The target is a HicB family antitoxin from a type II toxin-antitoxin system of a Geminicoccaceae bacterium. Its binding site combines valine-rich strands, adjoining loops, and helices that present a tryptophan and several glutamates.

Target sequence: MMDVRYYMAVIGPSEGGGYGVVFPDFPGCVSVGDTIEETQANAIEALCLHVEGMIEDGEALPEPSPINAPLPDWLDQDDLKDAVRILVPIEIGGTVMRVNITMEEGLLARLDRVASVRGLSRSGALSDAARKWMQNG

Starting design, a helical minibinder of 70 residues: LSQIVEDFRPFGRIGLLLAAEEGDPQVVRRTHAQLVANVERQARLREEIARNLDEIKRVFAEAAEEVLAQ

Folding the sequences together gives this model.
């Protein structure tokens, strides 16, 4: 059974223009973007990649902090000044299942070629594509 | 690519400072490693997506030129 968690992100303007985002529960997870909408999308991607890396390394995920958790006073610096908090969803858990699918031969060949360039297996590429498709919409 | 690193630098510093709030130097060292890995994965993924989009645009432009030439 898939589980969805929401982790707080702090998003705000960058001094050089654009926006940045940090995750207080995952201090090693940050991202940037040119607009707030792009930065939010990039934050979702960044958290997914970060959590996947933690799971691969066998690390336990922190419990989500509440959206109103106290944050250090210094966080309101020149970068992230006047920042806001948002909740970023992430899907956690699930058992790897063997599934059978049918695809056009040419499409599958192109998928395999792109997956090879990215260092992904076929199943890894399909999982990544499904995740991204659901994020976009 | 160096422009991307400059954009990430202030926020990476914020992440390290958040890790330092724990008071354990090992948390900061681990956070630094995670930060580097996370940003490298983001940069690589975005470059690959951009290259694939450029190729698709080029292929469609060629097809459109062939159709218009008919």
């Amino acid at each position: 059974m898939m589980d969805v968690r929401y982790y707080m992100a702090v998003i705000g303007p960058s001094e050089g223009g654009g926006y940045g985002v940090v995750f207080p529960d995952f201090p090693g997870c940050v991202s940037v973007g040119d607009t707030i909408e792009e930065t939010q999308a990039n934050a979702i991607e960044a958290l997914c990649l970060h959590v996947e890396g933690m799971i691969e390394d066998g690390e336990a995920l922190p419990e989500p902090s509440p959206i109103n958790a106290p944050l250090p006073d210094w966080l309101d610096q020149d970068d992230l000044k006047d920042a806001v908090r948002i909740l970023v969803p992430i899907e956690i858990g699930g058992t790897v299942m063997r599934v059978n699918i049918t695809m056009e031969e040419g499409l599958l060949a192109r998928l395999d070629r792109v997956a090879s360039v990215r260092g992904l297996s076929r199943s890894g590429a399909l999982s990544d594509a499904a995740r991204k498709w659901m994020q976009n919409g | 690519l160096s422009q991307i690193v400059e954009d990430f630098r202030p926020f990476g510093r914020i992440g390290l400072l958040l890790a330092a709030e724990e008071g354990d130097p090992q948390v900061v060292r681990r956070t630094h490693a995670q930060l580097v890995a996370n940003v490298e994965r983001q940069a690589r993924l975005r470059e690959e997506i951009a290259r694939n989009l450029d190729e698709i645009k080029r292929v469609f432009a060629e097809a459109a030129e062939e159709v218009l030439a008919q």

The binder's first helix lays Phe8, Phe11, Ile14, Leu17 and Leu18 across the target's nonpolar surface, while its second helix supplies most of the polar interactions. All structures and outcomes here are computed predictions, plausible but untested by experiment. Each candidate carries mutations of the incumbent, the best binder design so far.

## Candidate 1: Gln42Leu

With Gln42Leu, predicted binding is much weaker. In the binder's second helix, Gln42 hydrogen-bonds to target Ser31 and the backbone of target Val30. Leucine cannot make these bonds, which may explain why no reliable binding arrangement emerges.

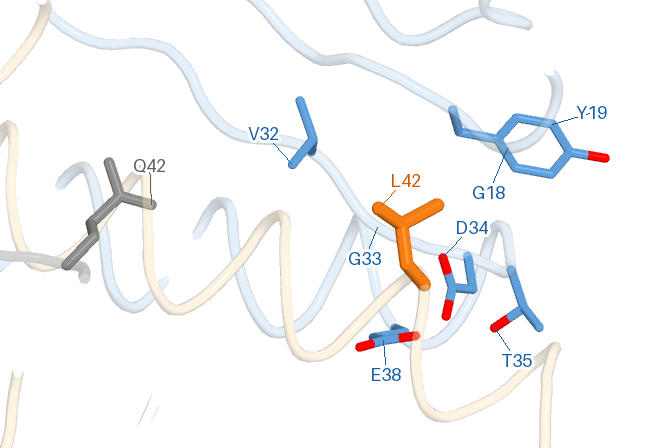
Gln42Leu is overlaid on the incumbent's pose near target Val32 and Asp34, with the old side chain gray, the new one orange and the target blue. Only one of the repeated predictions is pictured each time, with dashes for its possible hydrogen bonds; the text follows the consensus of the predictions, so the two can differ.

## Candidate 2: Gln3Arg/Asp7Asn

Gln3Arg/Asp7Asn comes out far behind in the prediction. In the first helix, binder Gln3 has no consistent target partner, while Asp7 rests against target Val32. The pair makes this end more positive and leaves the binder's placement uncertain, but neither mutation can be blamed individually.

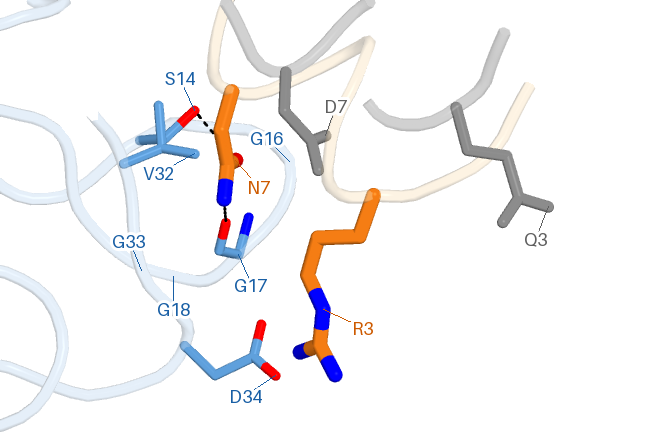
Gln3Arg/Asp7Asn is shown near target Ser14, Gly16 and Val32.

## Candidate 3: Asn38Leu

Asn38Leu is predicted to impair binding severely. From the second helix, binder Asn38 touches target Cys29 and hydrogen-bonds to the backbone of target Ala46. Leucine is similar in size but nonpolar, so the unresolved docking probably reflects the missing bond.

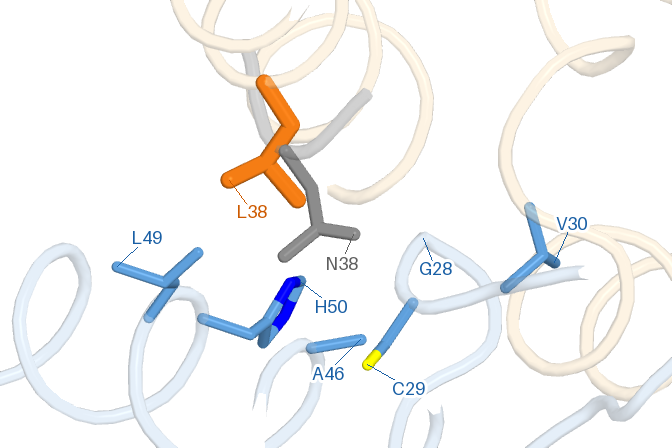
Asn38Leu is superimposed on the incumbent's pose beside target Cys29, Ala46 and His50.

## Candidate 4: Thr31Val/Arg46Lys

Thr31Val/Arg46Lys is far inferior by the score. Binder Thr31, in the second helix, leans on target Pro27. Arg46, in the following loop, hydrogen-bonds to target Ser31 and forms a salt bridge with target Glu45. Valine removes a hydroxyl, and lysine keeps the charge without arginine's branched hydrogen-bonding group. Either could underlie the poorly defined complex.

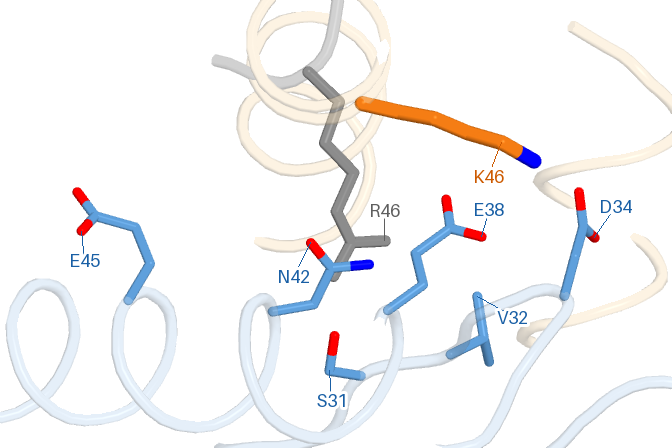
Arg46Lys appears with target Ser31, Asn42 and Glu45.

## Candidate 5: Arg30Phe/Arg46Met

Predicted binding is far weaker for Arg30Phe/Arg46Met. Binder Arg30, in the second helix, pairs with target Glu59, as Arg46 does with target Glu45. The uncharged replacements cannot form salt bridges, a plausible reason that the binder finds no convincing position.

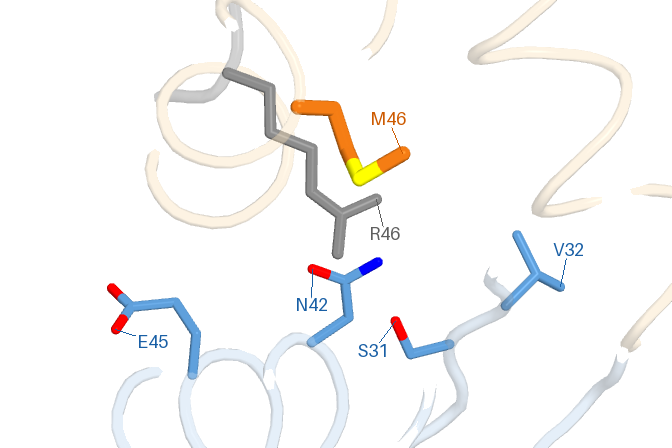
Arg46Met is drawn beside target Ser31, Asn42 and Glu45.

## Candidate 6: Arg30Lys/Arg46Asn

Arg30Lys/Arg46Asn falls far behind in the prediction, with no dependable placement. Lysine could in principle still pair with target Glu59, but the short, neutral asparagine cannot replace the salt bridge to target Glu45. Retaining charge at binder position 30 is evidently insufficient in this combination.

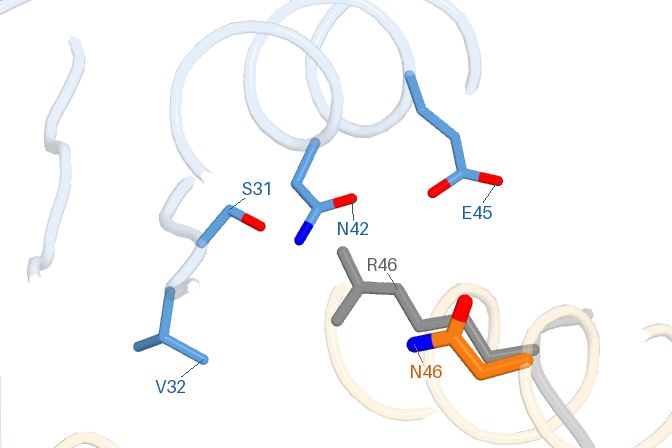
Arg46Asn is laid onto the incumbent's pose near target Ser31 and Glu45.

## Candidate 7: Ala19Tyr/Leu45Lys

By the score, Ala19Tyr/Leu45Lys is greatly inferior. The first helix's Ala19 sits against target Pro27, and the second helix's Leu45 against target Glu45. Tyrosine may crowd the proline, and lysine may pack poorly despite its complementary charge, although the modelled complex is too uncertain to tell.

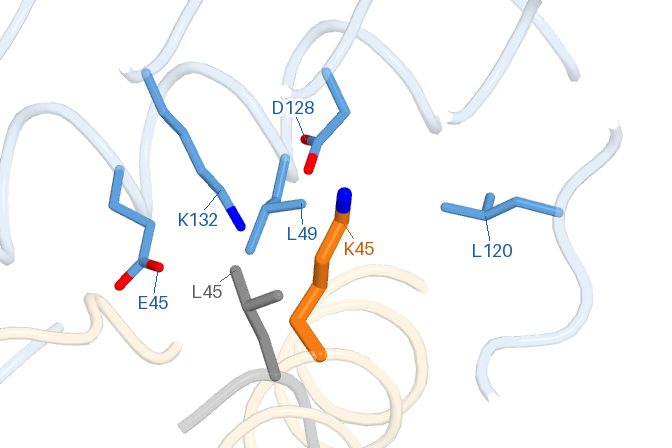
Leu45Lys is overlaid on the incumbent's pose among target Glu45, Leu49 and Lys132.

## Candidate 8: Arg30Gln/Thr31Val

Arg30Gln/Thr31Val is predicted to impair binding sharply. Glutamine lacks the charge that attracts target Glu59, and valine removes a hydroxyl near target Pro27. Docking becomes unreliable even with binder Arg46 intact, suggesting that at least one of these second-helix residues matters independently of it.

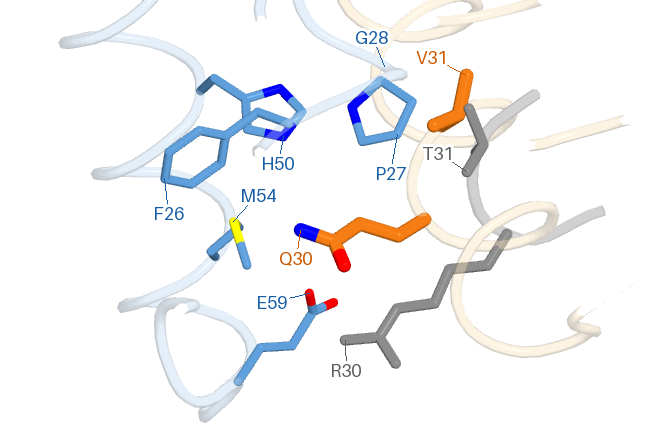
Arg30Gln/Thr31Val is superimposed on the incumbent's pose near target Pro27 and Glu59.

## Candidate 9: Asp7Asn/Glu21Gln

With Asp7Asn/Glu21Gln, predicted binding is much stronger. Both mutations turn first-helix acids into amides. Binder Asn7 still touches target Val32, and now meets target Gly16 and hydrogen-bonds to target Ser14. Binder Gln21 stays against target Pro72 but loses the bond to target Trp74.

Nearby, binder Gln3 gains a hydrogen bond to the target's Gly16 backbone and Ile4 reaches target Val32, while Pro10 and Phe11 lose contact with target Asp79. The new bonds may help, as may reduced negative charge against an acidic target, but neither mutation is tested alone. Both are carried forward in the new incumbent.

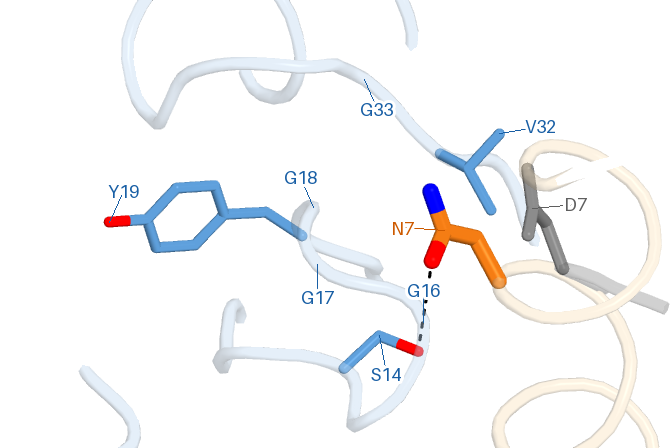
Asp7Asn is shown with target Ser14, Gly16 and Val32.

## Candidate 10: Phe60Leu

Phe60Leu comes out far behind the new incumbent in the prediction. Binder Phe60, in the third helix, only grazes target Val30, so its contacts do not explain the loss of a clear pose. The ring may instead support the binder's own fold.

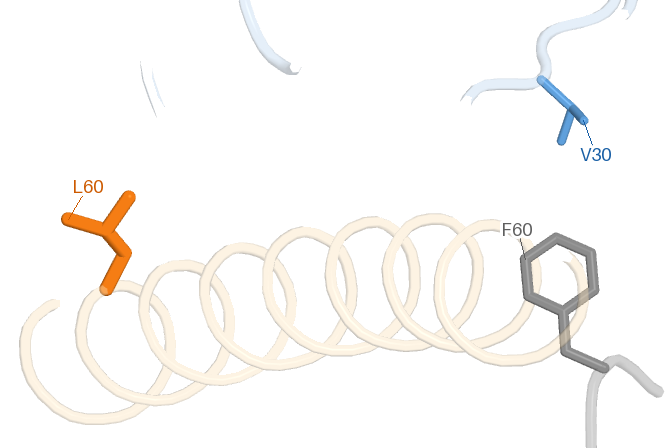
Phe60Leu is laid onto the incumbent's pose beside target Val30.

## Candidate 11: Asn7Glu/Ala63Val

Asn7Glu/Ala63Val is far inferior by the score, and its placement is doubtful. Glutamate puts a longer, charged side chain where binder Asn7 bonds to target Ser14, which could disturb the fit. Ala63, in the third helix, has no persistent target contact, but valine there might affect folding.

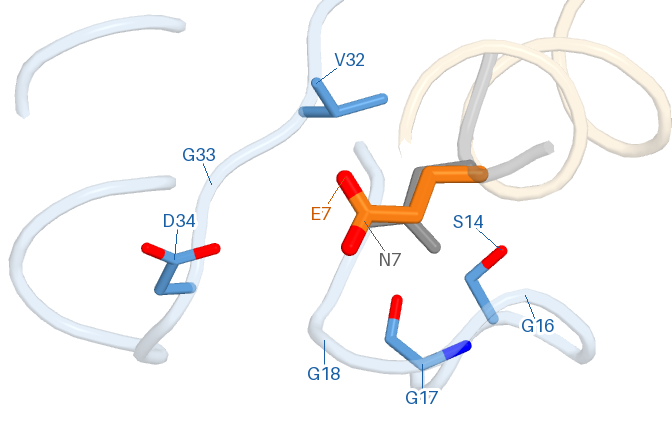
Asn7Glu appears near target Ser14, Gly16 and Asp34.

## Candidate 12: Phe11Tyr

Phe11Tyr makes predicted binding much weaker. In the first helix, binder Phe11 covers a broad target patch including Ser14, Gly20, Val22, Val30 and Leu80. Tyrosine gains a hydrogen bond to the target's Gly12 backbone and touches target Val32, but surrenders much of the original packing. The added bond apparently cannot compensate.

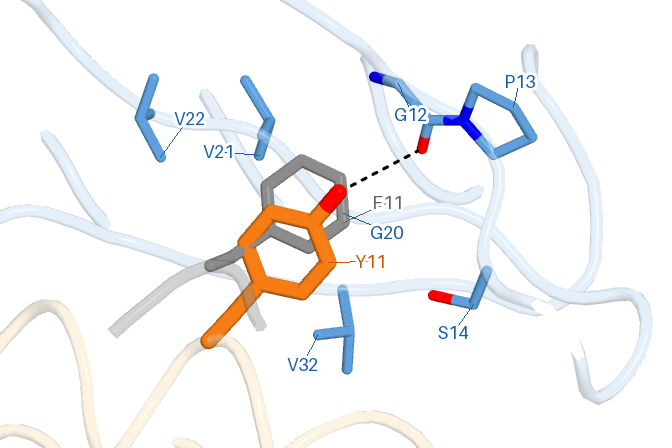
Phe11Tyr is drawn with target Gly12, Gly20, Val22 and Val32.

## Candidate 13: Ile14Glu

Ile14Glu is predicted to impair binding greatly. The first helix's Ile14 nestles among target Val22, Trp74, Leu75 and Leu80. Burying a carboxylate in such nonpolar surroundings is costly, which probably explains the absence of a credible complex.

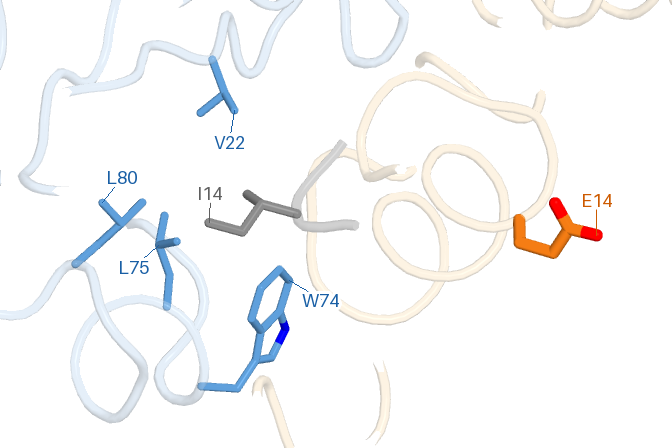
Ile14Glu is overlaid on the incumbent's pose among target Val22, Trp74, Leu75 and Leu80.

## Candidate 14: Glu6Lys/Leu17Lys

The prediction puts Glu6Lys/Leu17Lys far behind, without a settled pose. In the first helix, Glu6 merely brushes target Ser14 and Gly16, whereas Leu17 lies against target Trp74. Losing that hydrophobic contact is a reasonable explanation, though the charge reversal at position 6 may contribute.

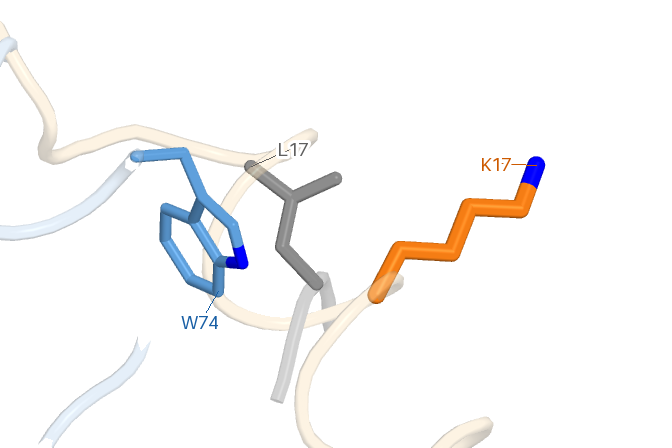
Leu17Lys is superimposed on the incumbent's pose beside target Trp74.

## Candidate 15: Gln21Trp/Arg41Ser

For Gln21Trp/Arg41Ser, predicted binding is far weaker. Binder Gln21 touches target Pro72, while Arg41, in the second helix, lies along target Leu49 and pairs with target Glu56. Tryptophan may be too bulky, and serine lacks arginine's reach and charge. Either could leave the docking uncertain.

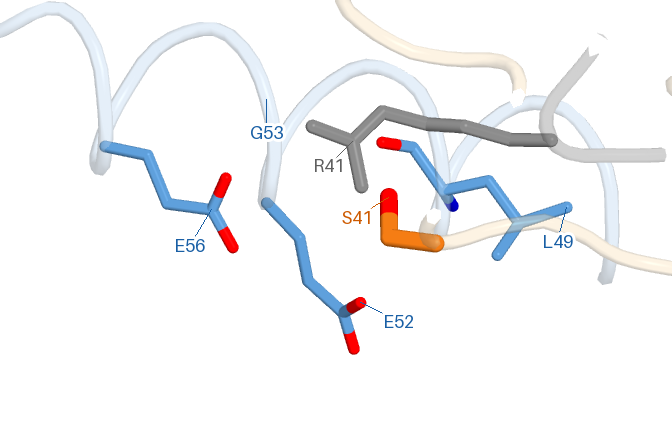
Arg41Ser is laid onto the incumbent's pose near target Leu49 and Glu56.

## Candidate 16: Leu18Met/Arg46Trp

Leu18Met/Arg46Trp is greatly inferior by the score and cannot be positioned reliably. Binder Leu18 contacts target Pro72 and Trp74, while Arg46 makes polar interactions with target Ser31, Val32, Asn42 and Glu45. Tryptophan is unlikely to reproduce that network, and flexible methionine may fit less snugly.

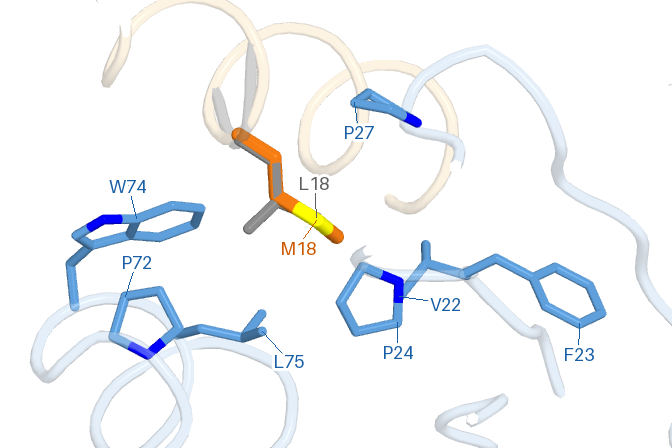
Leu18Met is shown among target Pro27, Pro72 and Trp74.

## Candidate 17: Pro10Gln

Pro10Gln is predicted to improve binding. In the first helix, binder Pro10 scarcely reaches target Ser14, whereas glutamine hydrogen-bonds to it and to the backbone of target Glu15. Removing proline may also steady the helix. These gains seem to outweigh binder Arg46 losing its hydrogen bond to target Asn42 and its salt bridge with target Glu45. This candidate becomes the incumbent.

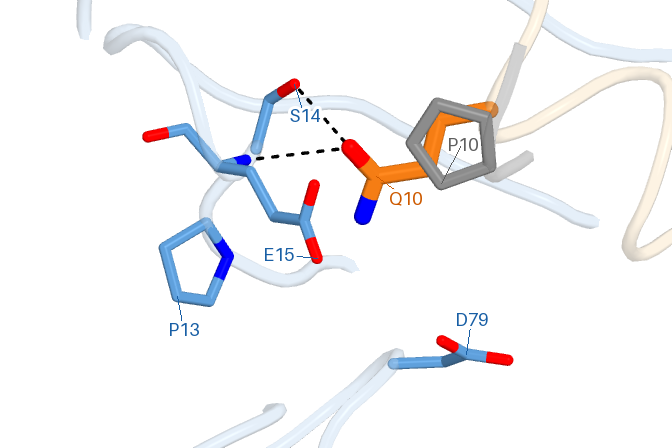
Pro10Gln appears beside target Ser14, Glu15 and Asp79.

## Candidate 18: Phe8Ile

Phe8Ile comes out about level in the prediction. The first helix's Phe8 spans target Val30, Ser31 and Val32, but isoleucine reaches only the last. Binder Asn7 and Gln10 also lose their bonds to target Ser14, so the contacts do not explain the tie. The incumbent keeps Phe8.

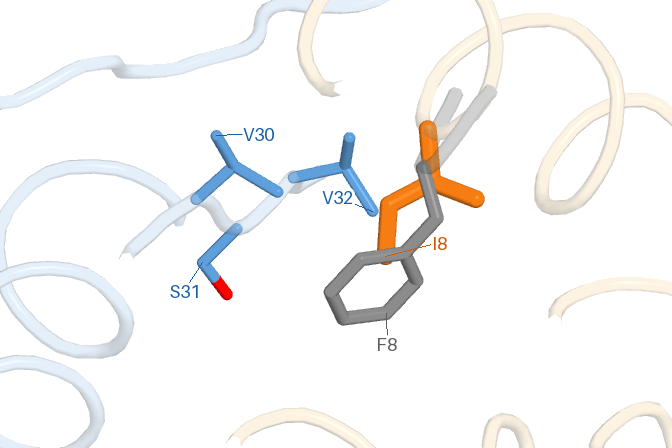
Phe8Ile is drawn with target Val30, Ser31 and Val32.

## The resulting design

The best design carries Asp7Asn/Pro10Gln/Glu21Gln. Its interface is modelled with confidence, and its predicted binding is much stronger than that of the start.

Final sequence: LSQIVENFRQFGRIGLLLAAQEGDPQVVRRTHAQLVANVERQARLREEIARNLDEIKRVFAEAAEEVLAQ

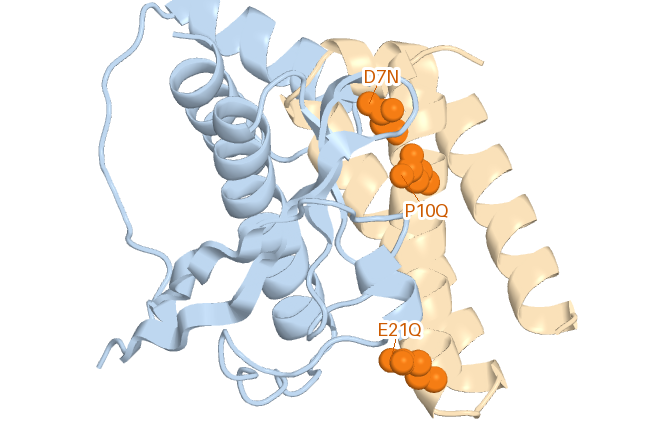
The final complex shows the target in pale blue and the binder in pale orange, with mutated side chains as orange spheres.

The predictions favor a first helix with a hydrophobic centre and neutral polar edges. Binder Phe11 covers the target's strands, and Ile14, Leu17 and Leu18 gather around target Trp74, while position 8 accepts phenylalanine or isoleucine. Amides at binder positions 7 and 10 engage target Ser14 and the neighbouring backbone, with another amide at 21 beside target Pro72.

Along the second helix and its loop, they favor hydrogen-bonding amides at 38 and 42. Arginines at 30, 41 and 46 also appear worth keeping, although that evidence comes only from paired mutations. The clearest changes to avoid in the binder are a hydroxyl on Phe11, an acid at 14, and leucine in place of Asn38, Gln42 or Phe60.